Engineer: What surface does this antibody Fv cover on its target, small ribosomal subunit protein uS17 from Syntrophobacter fumaroxidans?

Target sequence: MEEQKSGRKTRVGRVLSNKMDKTVVVVVERLIHHPQYHKFIRRQNKFKAHDAQNACRVGDRVIIEESRPISKDKRWVVVQVLDKAVI

Starting Fv: VH: EVQLVESGGGLVQPGRSLRLSCTASGFTFSKSRMSWVRQAPGKGLEWVAEIDSIEDGFHTEYAESVKGRFTISRDDSKSIVYLQMNSLRTEDTALYYCTRRITRRVGSSGRYVFLMDVWGKGTTVTVSS VL: DIQMTQSPSSVSASVGDRVTITCRASQSIRNLLNWYQQKPGKAPKLLIYAASSLQSGVPSRFSGSGSGTDFTLTISSLQPEDFASYFCQQGFLSLQTFGGGTKVEME

Predicted complex (target, then binder):
């Protein structure tokens, strides 16, 4: 698999908040199969990600990449906007 | 060996429905992003739909030309991706390819290219009265 | 949506010729453009990714260049197995788009 050769982790999610300077909150949604109930459970994780250009808007779908800590709570960088939000 | 095998194509009348299947083997299907690309006779390639892995919540995307009529889905226990095609039109006539879509990291930081690295042989859909 | 304009639509060439195919994006896609080869009756095959990187197993006579909006695929010395159609594809946004294709056919 070419996609996962590096040690860096990536996540795809949506920008939930862009109110902080150079920082966005990205929500990543996962499905987990529950073997006992035979159904999928939604899980959401929120990540603070660096947006150096303040380019992201709420609702954008983005790739975030794990990085060295940029600040106390910020270990992710927005690397690419995949879909721009529809108003 | 990595393989994608499509099935379910055929001749149908406009307004009817058809369900395509794509069986995958030779790779970890549950971690893979899958898509459908079609090619009308004598024409170019048109991306139709994609579905992300379970890690990305089975997120789906559709080309505007099929949105609302087509539904992509997957069954990871069987390593199958489906394309449910409703309200078919004559312009949907095409050879439908199942593809594995990957995201390849480019350079030392910060860019990812989307590409289709594995293609099936396709299944033909003909929509005609 | 990002439109991909590919030219020429066809080219007649002989074995040994240098063939150049161009692709233009309606907005910058940085270097995130791919090229595919489709031989008659076959599925497309990835040739070049990210403008200039050769996919494994692709002969070195194939090369790609460009960034931003303008991209080229070059076949330095055409071989008999290179008569095929070629498609560019933007890999920048999740909504994927292909160029209209270029058919390389025997003169």
């Amino acid at each position: 698999m070419e996609e996962q050769k590096s040690g860096r982790k990536t996540r795809v999610g949506r920008v939930l908040s862009n109110k902080m300077d150079k920082t966005v909150v990205v929500v990543v949604e996962r499905l987990i199969h529950h073997p006992q109930y035979h159904k999928f459970i939604r899980r959401q994780n929120k990540f603070k990600a660096h947006d150096a250009q303040n380019a992201c808007r709420v609702g954008d779908r983005v790739i975030i990449e794990e990085s060295r800590p940029i600040s106390k709570d910020k270990r992710w960088v927005v690397v690419q906007v995949l879909d721009k939000a529809v108003i | 060996e990595v393989q994608l095998v499509e099935s379910g194509g055929g001749l149908v009348q406009p307004g009817r429905s058809l369900r395509l299947s794509c069986t995958a083997s030779g790779f970890t299907f549950s971690k893979s992003r899958m898509s459908w690309v079609r090619q009308a006779p004598g024409k170019g390639l048109e991306w139709v739909a994609e579905i992300d892995s379970i890690e990305d919540g089975f997120h789906t995307e559709y080309a505007e030309s099929v949105k609302g009529r087509f539904t992509i889905s997957r069954d990871d226990s069987k390593s199958i991706v489906y394309l449910q095609m409703n309200s078919l039109r004559t312009e949907d006539t095409a050879l439908y390819y199942c593809t594995r879509r990957i995201t390849r990291r480019v350079g030392s930081s910060g860019r990812y290219v989307f590409l289709m690295d594995v293609w099936g042989k396709g299944t033909t859909v003909t929509v005609s009265s | 949506d990002i439109q991909m304009t590919q030219s020429p639509s066809s080219v007649s060439a002989s074995v040994g010729d240098r063939v150049t195919i161009t692709c233009r994006a309606s907005q910058s896609i940085r270097n995130l453009l791919n090229w595919y080869q489709q031989k008659p009756g076959k599925a497309p095959k990835l040739l070049i990714y990210a403008a200039s990187s050769l996919q494994s197993g692709v002969p070195s006579r194939f090369s790609g260049s460009g960034s931003g909006t303008d991209f080229t695929l070059t076949i330095s010395s055409l071989q008999p197995e290179d008569f095929a159609s070629y498609f560019c594809q933007q890999g920048f946004l999740s909504l994927q788009t292909f160029g209209g294709g270029t058919k390389v056919e025997m003169e």

Analyst: Mostly strands, where hydrophobic Leu31, Phe40, Ile63 and Leu82 lie among charged residues such as Arg61 and Glu65. Target residues have no prefix, while H: and L: mark the binder's heavy and light chains, each numbered sequentially. All structures and outcomes here are model predictions, untested by experiment.

Engineer: The start is our current lead. What does tryptophan in place of H:Glu55, in CDR-H2, do?

Analyst: Predicted affinity is about unchanged, so the swap is set aside. Glutamate forms a salt bridge with Arg11, but the candidate's pose is too uncertain to say what replaces it.

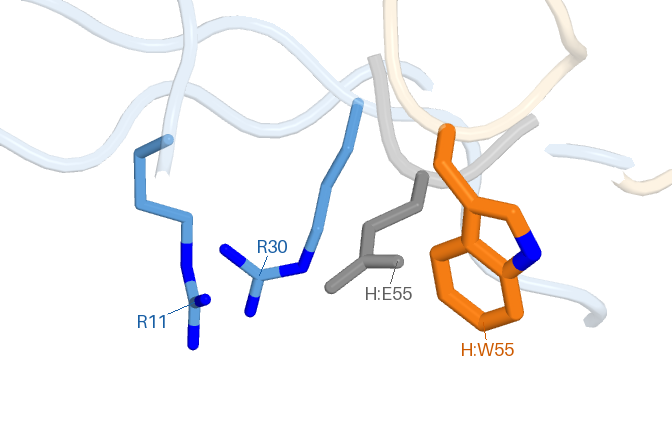
Tryptophan (orange) in place of H:Glu55 (gray), with target residues Arg11 and Arg30 (blue). Dashes in these pictures mark polar contacts in a single prediction; the discussion ignores those that don't recur across predictions.

Engineer: And leucine in place of neighboring H:Asp56?

Analyst: That is expected to hurt. Aspartate rests against Val12, which might seem to suit leucine, but without a reliable pose the loss is unexplained.

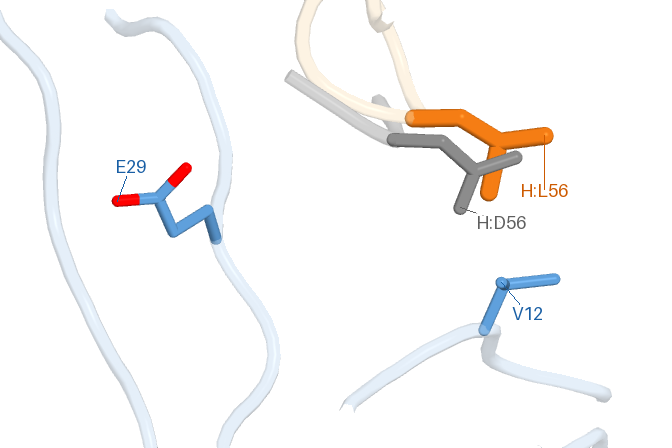
Leucine in place of H:Asp56, with target Val12 and Glu29.

Engineer: What about tryptophan in place of H:Ser109, in CDR-H3?

Analyst: Predicted affinity decreases. Serine has no lasting target contact, and the tryptophan cannot be placed reliably. Its bulk may disturb the loop.

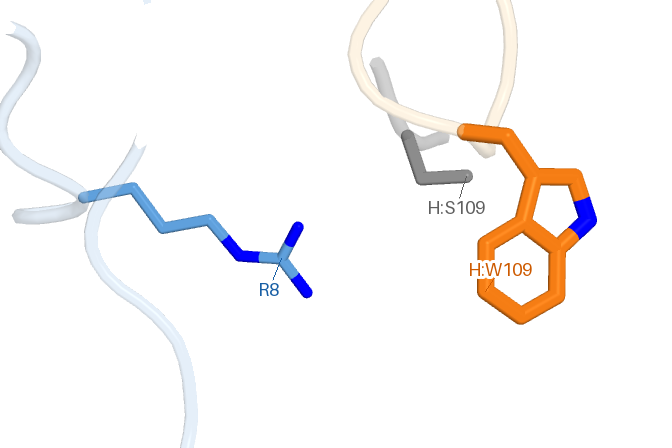
Tryptophan in place of H:Ser109, with target Arg8.

Engineer: Tryptophan in place of H:Phe58, in CDR-H2?

Analyst: Predicted affinity increases slightly, making this the current lead. Both rings lie against Leu31 and Phe40, and the larger one may cover that hydrophobic patch more fully.

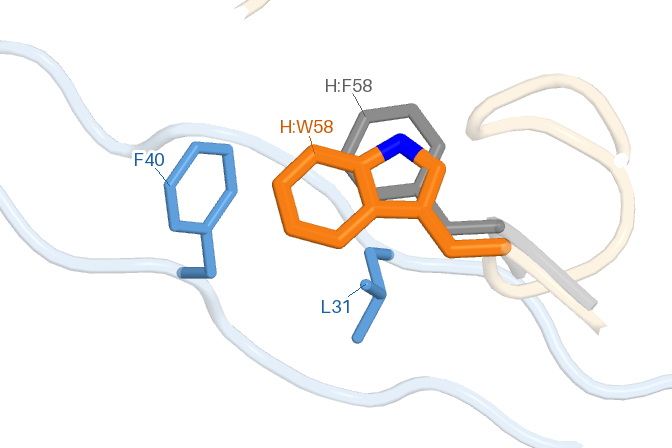
Tryptophan in place of H:Phe58, with target Leu31 and Phe40.

Engineer: How does alanine in place of H:Gly57 fare?

Analyst: It is expected to help greatly, and joins H:Trp58 in the current lead. Glycine's backbone hydrogen bond with Glu29 gives way to packing against Glu29 and Arg30. The methyl group plausibly fills a small gap and steadies the loop.

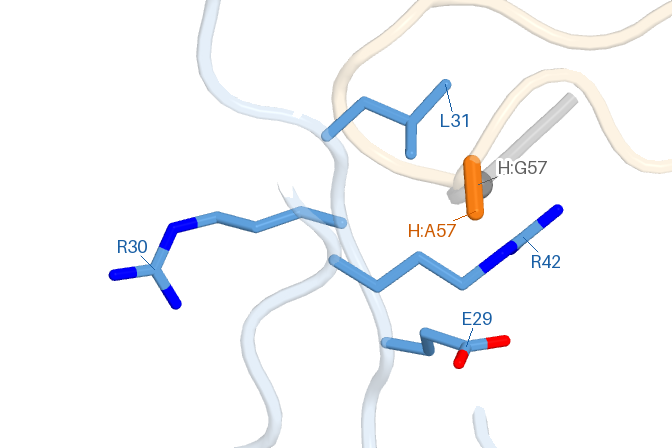
Alanine in place of H:Gly57, with target Glu29, Arg30, Leu31 and Arg42.

Engineer: And phenylalanine back in place of H:Trp58?

Analyst: Predicted affinity decreases. Phenylalanine still meets Leu31 and Phe40, and contacts appear elsewhere, yet this patch again seems to prefer the broader ring.

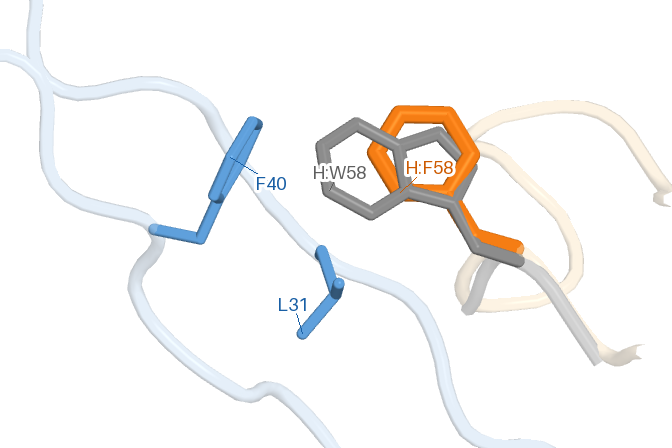
Phenylalanine in place of H:Trp58, with target Leu31 and Phe40.

Engineer: What about proline in place of H:Ile54, arginine in place of H:Thr103 and leucine in place of L:Phe92 together?

Analyst: The combination is expected to hurt. In CDR-H2, proline keeps the backbone bond to Leu31 but stops packing against it. In CDR-H3, arginine adds a hydrogen bond to Thr10, and in CDR-L3, leucine adds packing against Gln80. No single swap can take the blame.

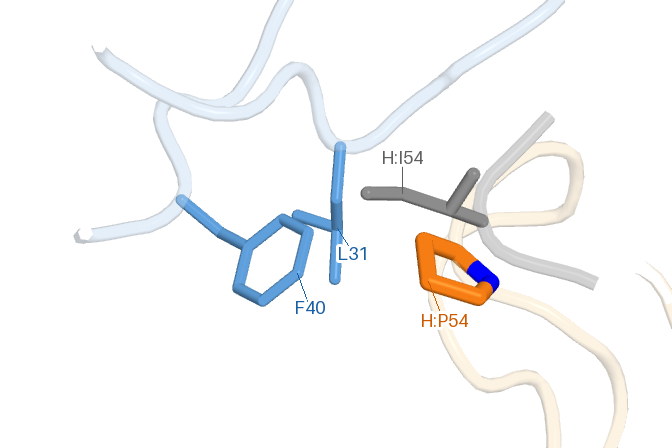
Proline in place of H:Ile54, with target Leu31 and Phe40.

Engineer: Phenylalanine in place of H:Thr103?

Analyst: Predicted affinity decreases. Threonine has no steady contact, whereas the ring reaches Ile63 and Gln80. However, H:Tyr112 loses Ile63, and L:Ser94 loses its hydrogen bonds to Arg61 and Leu82, which may outweigh the gain.

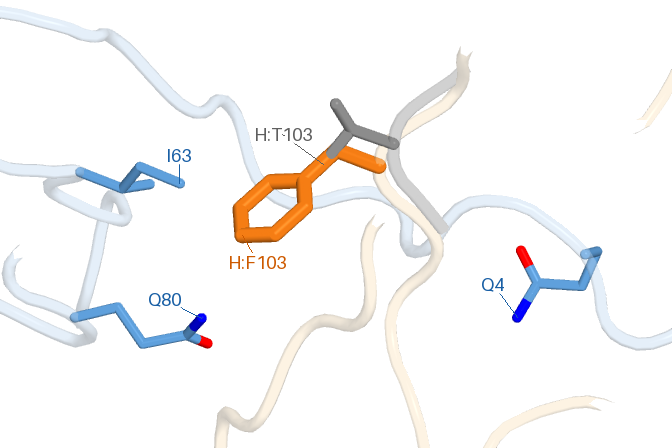
Phenylalanine in place of H:Thr103, with target Gln4, Ile63 and Gln80.

Engineer: How about tryptophan in place of both H:Ala57 and H:Phe114, plus phenylalanine in place of L:Ser94?

Analyst: Predicted affinity decreases sharply. In the current lead, H:Ala57 meets Glu29 and Arg30, H:Phe114 meets Leu82, and L:Ser94 supplies hydrogen bonds. Enlarging all three may crowd the interface, but there is no trustworthy pose to show it.

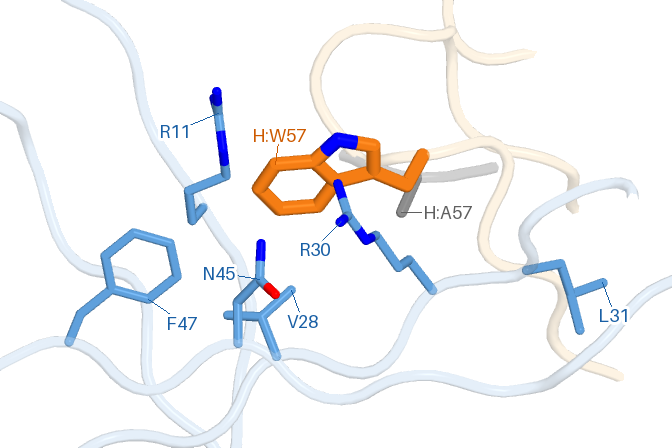
Tryptophan in place of H:Ala57, the old binder overlaid on the new pose, with target residues including Val28, Arg30 and Leu31.

Engineer: And isoleucine in place of L:Ser94, in CDR-L3?

Analyst: It is expected to hurt badly. Serine hydrogen-bonds to Arg61 and Asp83 and, through its backbone, to Leu82. Isoleucine merely rests against Arg61 and Leu82, and the salt bridge from H:Asp52 to Arg61 also disappears. This charged spot apparently suits a small polar side chain.

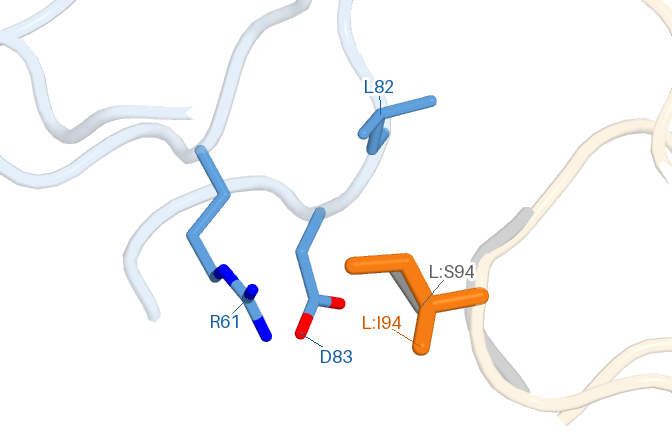
Isoleucine in place of L:Ser94, with target Arg61, Leu82 and Asp83.

Engineer: Alanine in place of H:Ile54?

Analyst: Predicted affinity holds about level, and the current lead stays. Alanine gives up Phe40 but keeps the packing and backbone bond with Leu31, suggesting that isoleucine's bulk is dispensable.

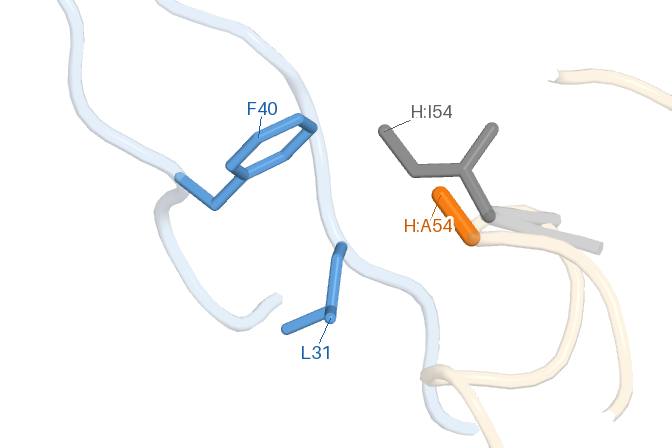
Alanine in place of H:Ile54, with target Leu31 and Phe40.

Engineer: What of a candidate with tryptophan in place of H:Ala57, leucine in place of H:Thr103 and lysine in place of H:Arg105?

Analyst: A large decrease in predicted affinity follows. Alanine's packing and arginine's salt bridge with Glu65 are at stake, but the new pose is unreliable. Both candidates with H:Trp57 fare very poorly, though neither isolates it.

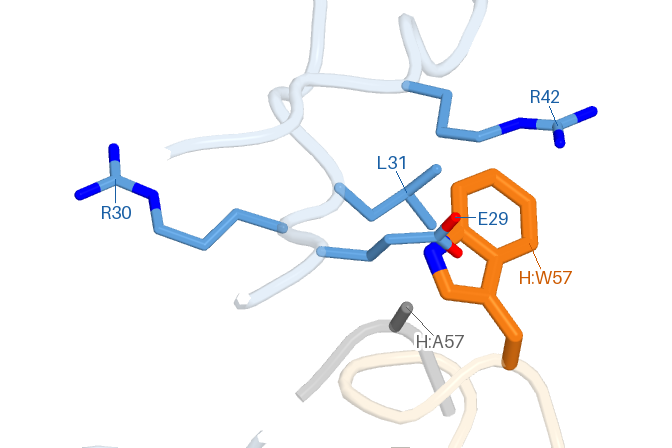
Tryptophan in place of H:Ala57, with target Glu29, Arg30, Leu31 and Arg42.

Engineer: Asparagine in place of H:Thr103?

Analyst: This swap is expected to hurt. Asparagine only grazes Ile63, seemingly a poor trade as H:Tyr112 loses that residue and L:Ser94 loses its bond to Arg61.

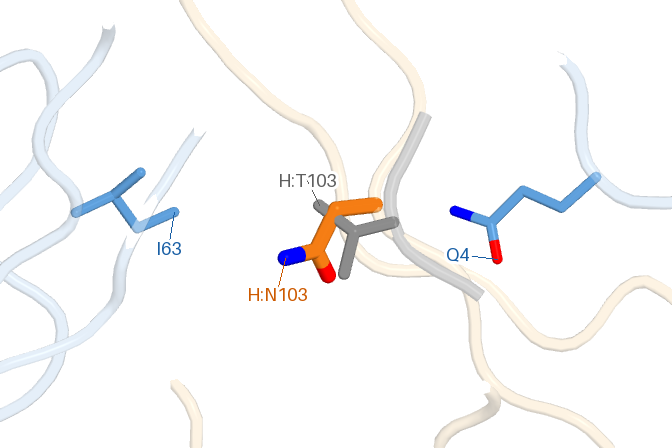
Asparagine in place of H:Thr103, with target Gln4 and Ile63.

Engineer: What does proline in place of H:Ile54 do alone?

Analyst: Predicted affinity decreases steeply. The contacts with Leu31 and Phe40 survive, but H:Ala57 loses its packing against Arg30, as does H:Tyr112 against Glu65. Since alanine is tolerated, proline's constrained backbone may be the trouble.

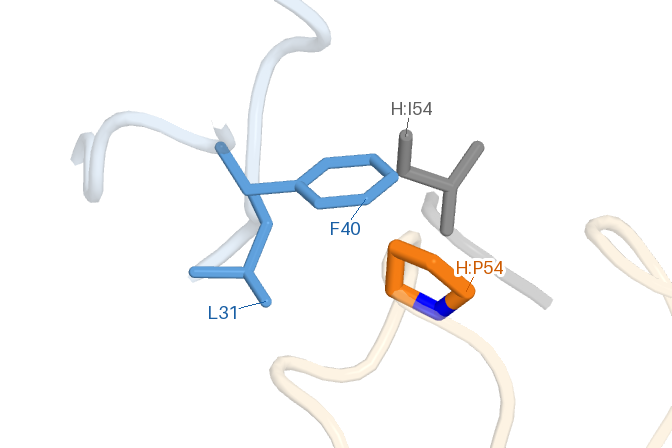
Proline in place of H:Ile54, with target Leu31 and Phe40.

Engineer: And asparagine in place of L:Phe92?

Analyst: It is expected to hurt slightly. Either residue bonds to Gln80 through its backbone, so the contacts leave the difference unexplained.

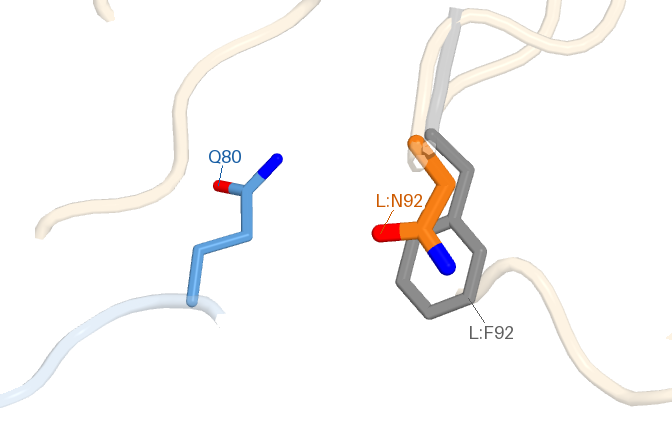
Asparagine in place of L:Phe92, with target Gln80.

Engineer: Isoleucine in place of adjacent L:Leu93?

Analyst: Predicted affinity is essentially unchanged, so leucine stays. Leucine brushes Val81 and Leu82, while isoleucine sits more firmly on Leu82. L:Ser94 loses its backbone bond there, perhaps cancelling the benefit.

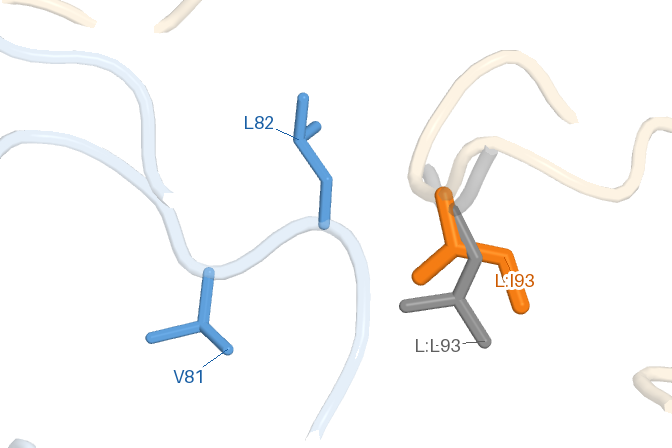
Isoleucine in place of L:Leu93, with target Val81 and Leu82.

Engineer: Lysine in place of H:Thr103?

Analyst: Predicted affinity decreases. Unlike threonine, lysine lies against Thr10 and hydrogen-bonds to it, but L:Ser94 again loses its bond to Arg61. All three single swaps at this position share that loss, a possible common cause.

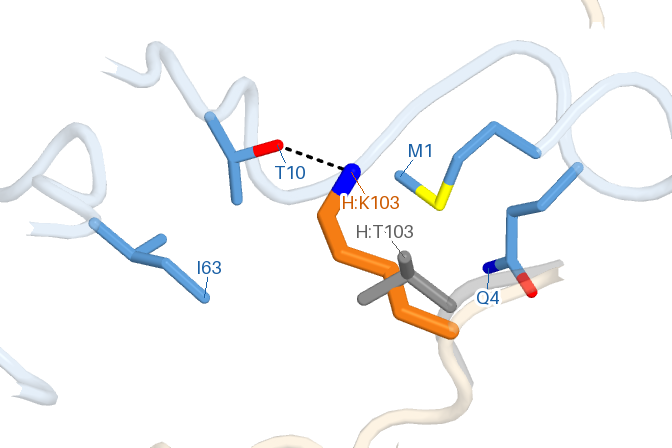
Lysine in place of H:Thr103, with target Met1, Gln4, Thr10 and Ile63.

Engineer: How about glutamine in place of H:Glu55?

Analyst: That is expected to hurt. Both residues only skim Glu29 and Arg30, while H:Tyr112 loses packing against Glu65. Lost charge is a doubtful explanation, since tryptophan here makes little difference in the starting design.

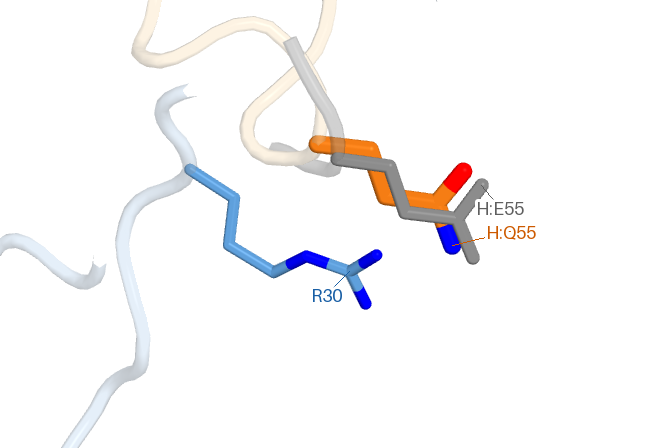
Glutamine in place of H:Glu55, with target Arg30.

Engineer: And leucine in place of H:Ile102, phenylalanine in place of H:Thr103 and leucine in place of H:Phe114, all in CDR-H3?

Analyst: Predicted affinity increases, and this candidate becomes the current lead. H:Leu102 gives up a faint contact with Glu2, H:Phe103 settles against Ile63 and Leu82, and H:Leu114 keeps the contact with Leu82. H:Tyr112 and L:Ser94 retain the contacts they lose with H:Phe103 alone. The smaller H:Leu114 may make room for the ring, but the credit belongs to the combination.

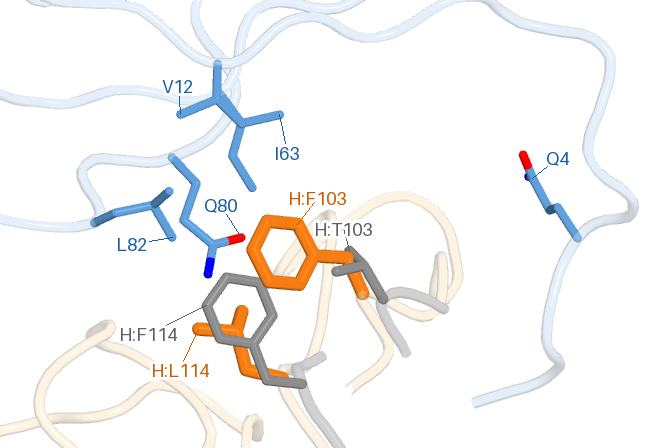
Phenylalanine in place of H:Thr103 and leucine in place of H:Phe114, with target residues including Ile63, Gln80 and Leu82.

Engineer: Which candidate ranks best overall?

Analyst: That one, carrying H:Ala57, H:Trp58, H:Leu102, H:Phe103 and H:Leu114. Its predicted affinity is far above the start's, with moderate confidence in the modelled interface.

Its sequence: VH: EVQLVESGGGLVQPGRSLRLSCTASGFTFSKSRMSWVRQAPGKGLEWVAEIDSIEDAWHTEYAESVKGRFTISRDDSKSIVYLQMNSLRTEDTALYYCTRRLFRRVGSSGRYVLLMDVWGKGTTVTVSS VL: DIQMTQSPSSVSASVGDRVTITCRASQSIRNLLNWYQQKPGKAPKLLIYAASSLQSGVPSRFSGSGSGTDFTLTISSLQPEDFASYFCQQGFLSLQTFGGGTKVEME

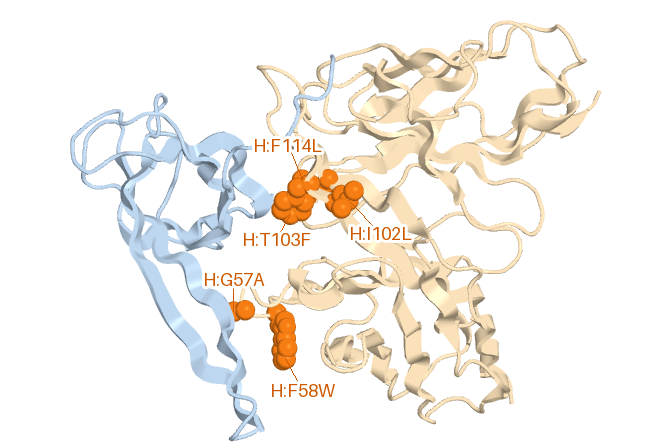
The final complex, with the target pale blue, the binder pale orange and side chains that differ from the start as orange spheres.

Engineer: So what does this target want from a binder?

Analyst: In CDR-H2, the predictions favor small H:Ala57 against Glu29 and Arg30, and broad, aromatic H:Trp58 over Leu31 and Phe40. At H:Ile54, which bonds to Leu31 through its backbone, alanine serves about equally well.

Around Ile63 and Leu82, they favor hydrophobic H:Phe103 when it comes with H:Leu102 and H:Leu114. At Arg61 they favor small, polar L:Ser94. The best candidate also keeps aromatic H:Tyr112 across Thr10, Ile63, Glu65 and Val79, plus salt bridges from H:Asp52 to Arg61 and H:Arg105 to Glu65, though no swap isolates their worth.

The predictions argue against proline at H:Ile54, a bulky hydrophobic residue at L:Ser94, lone swaps at H:Thr103 and, less certainly, tryptophan at H:Ala57. Added contacts seem to pay only when the packing and hydrogen bonds around them survive.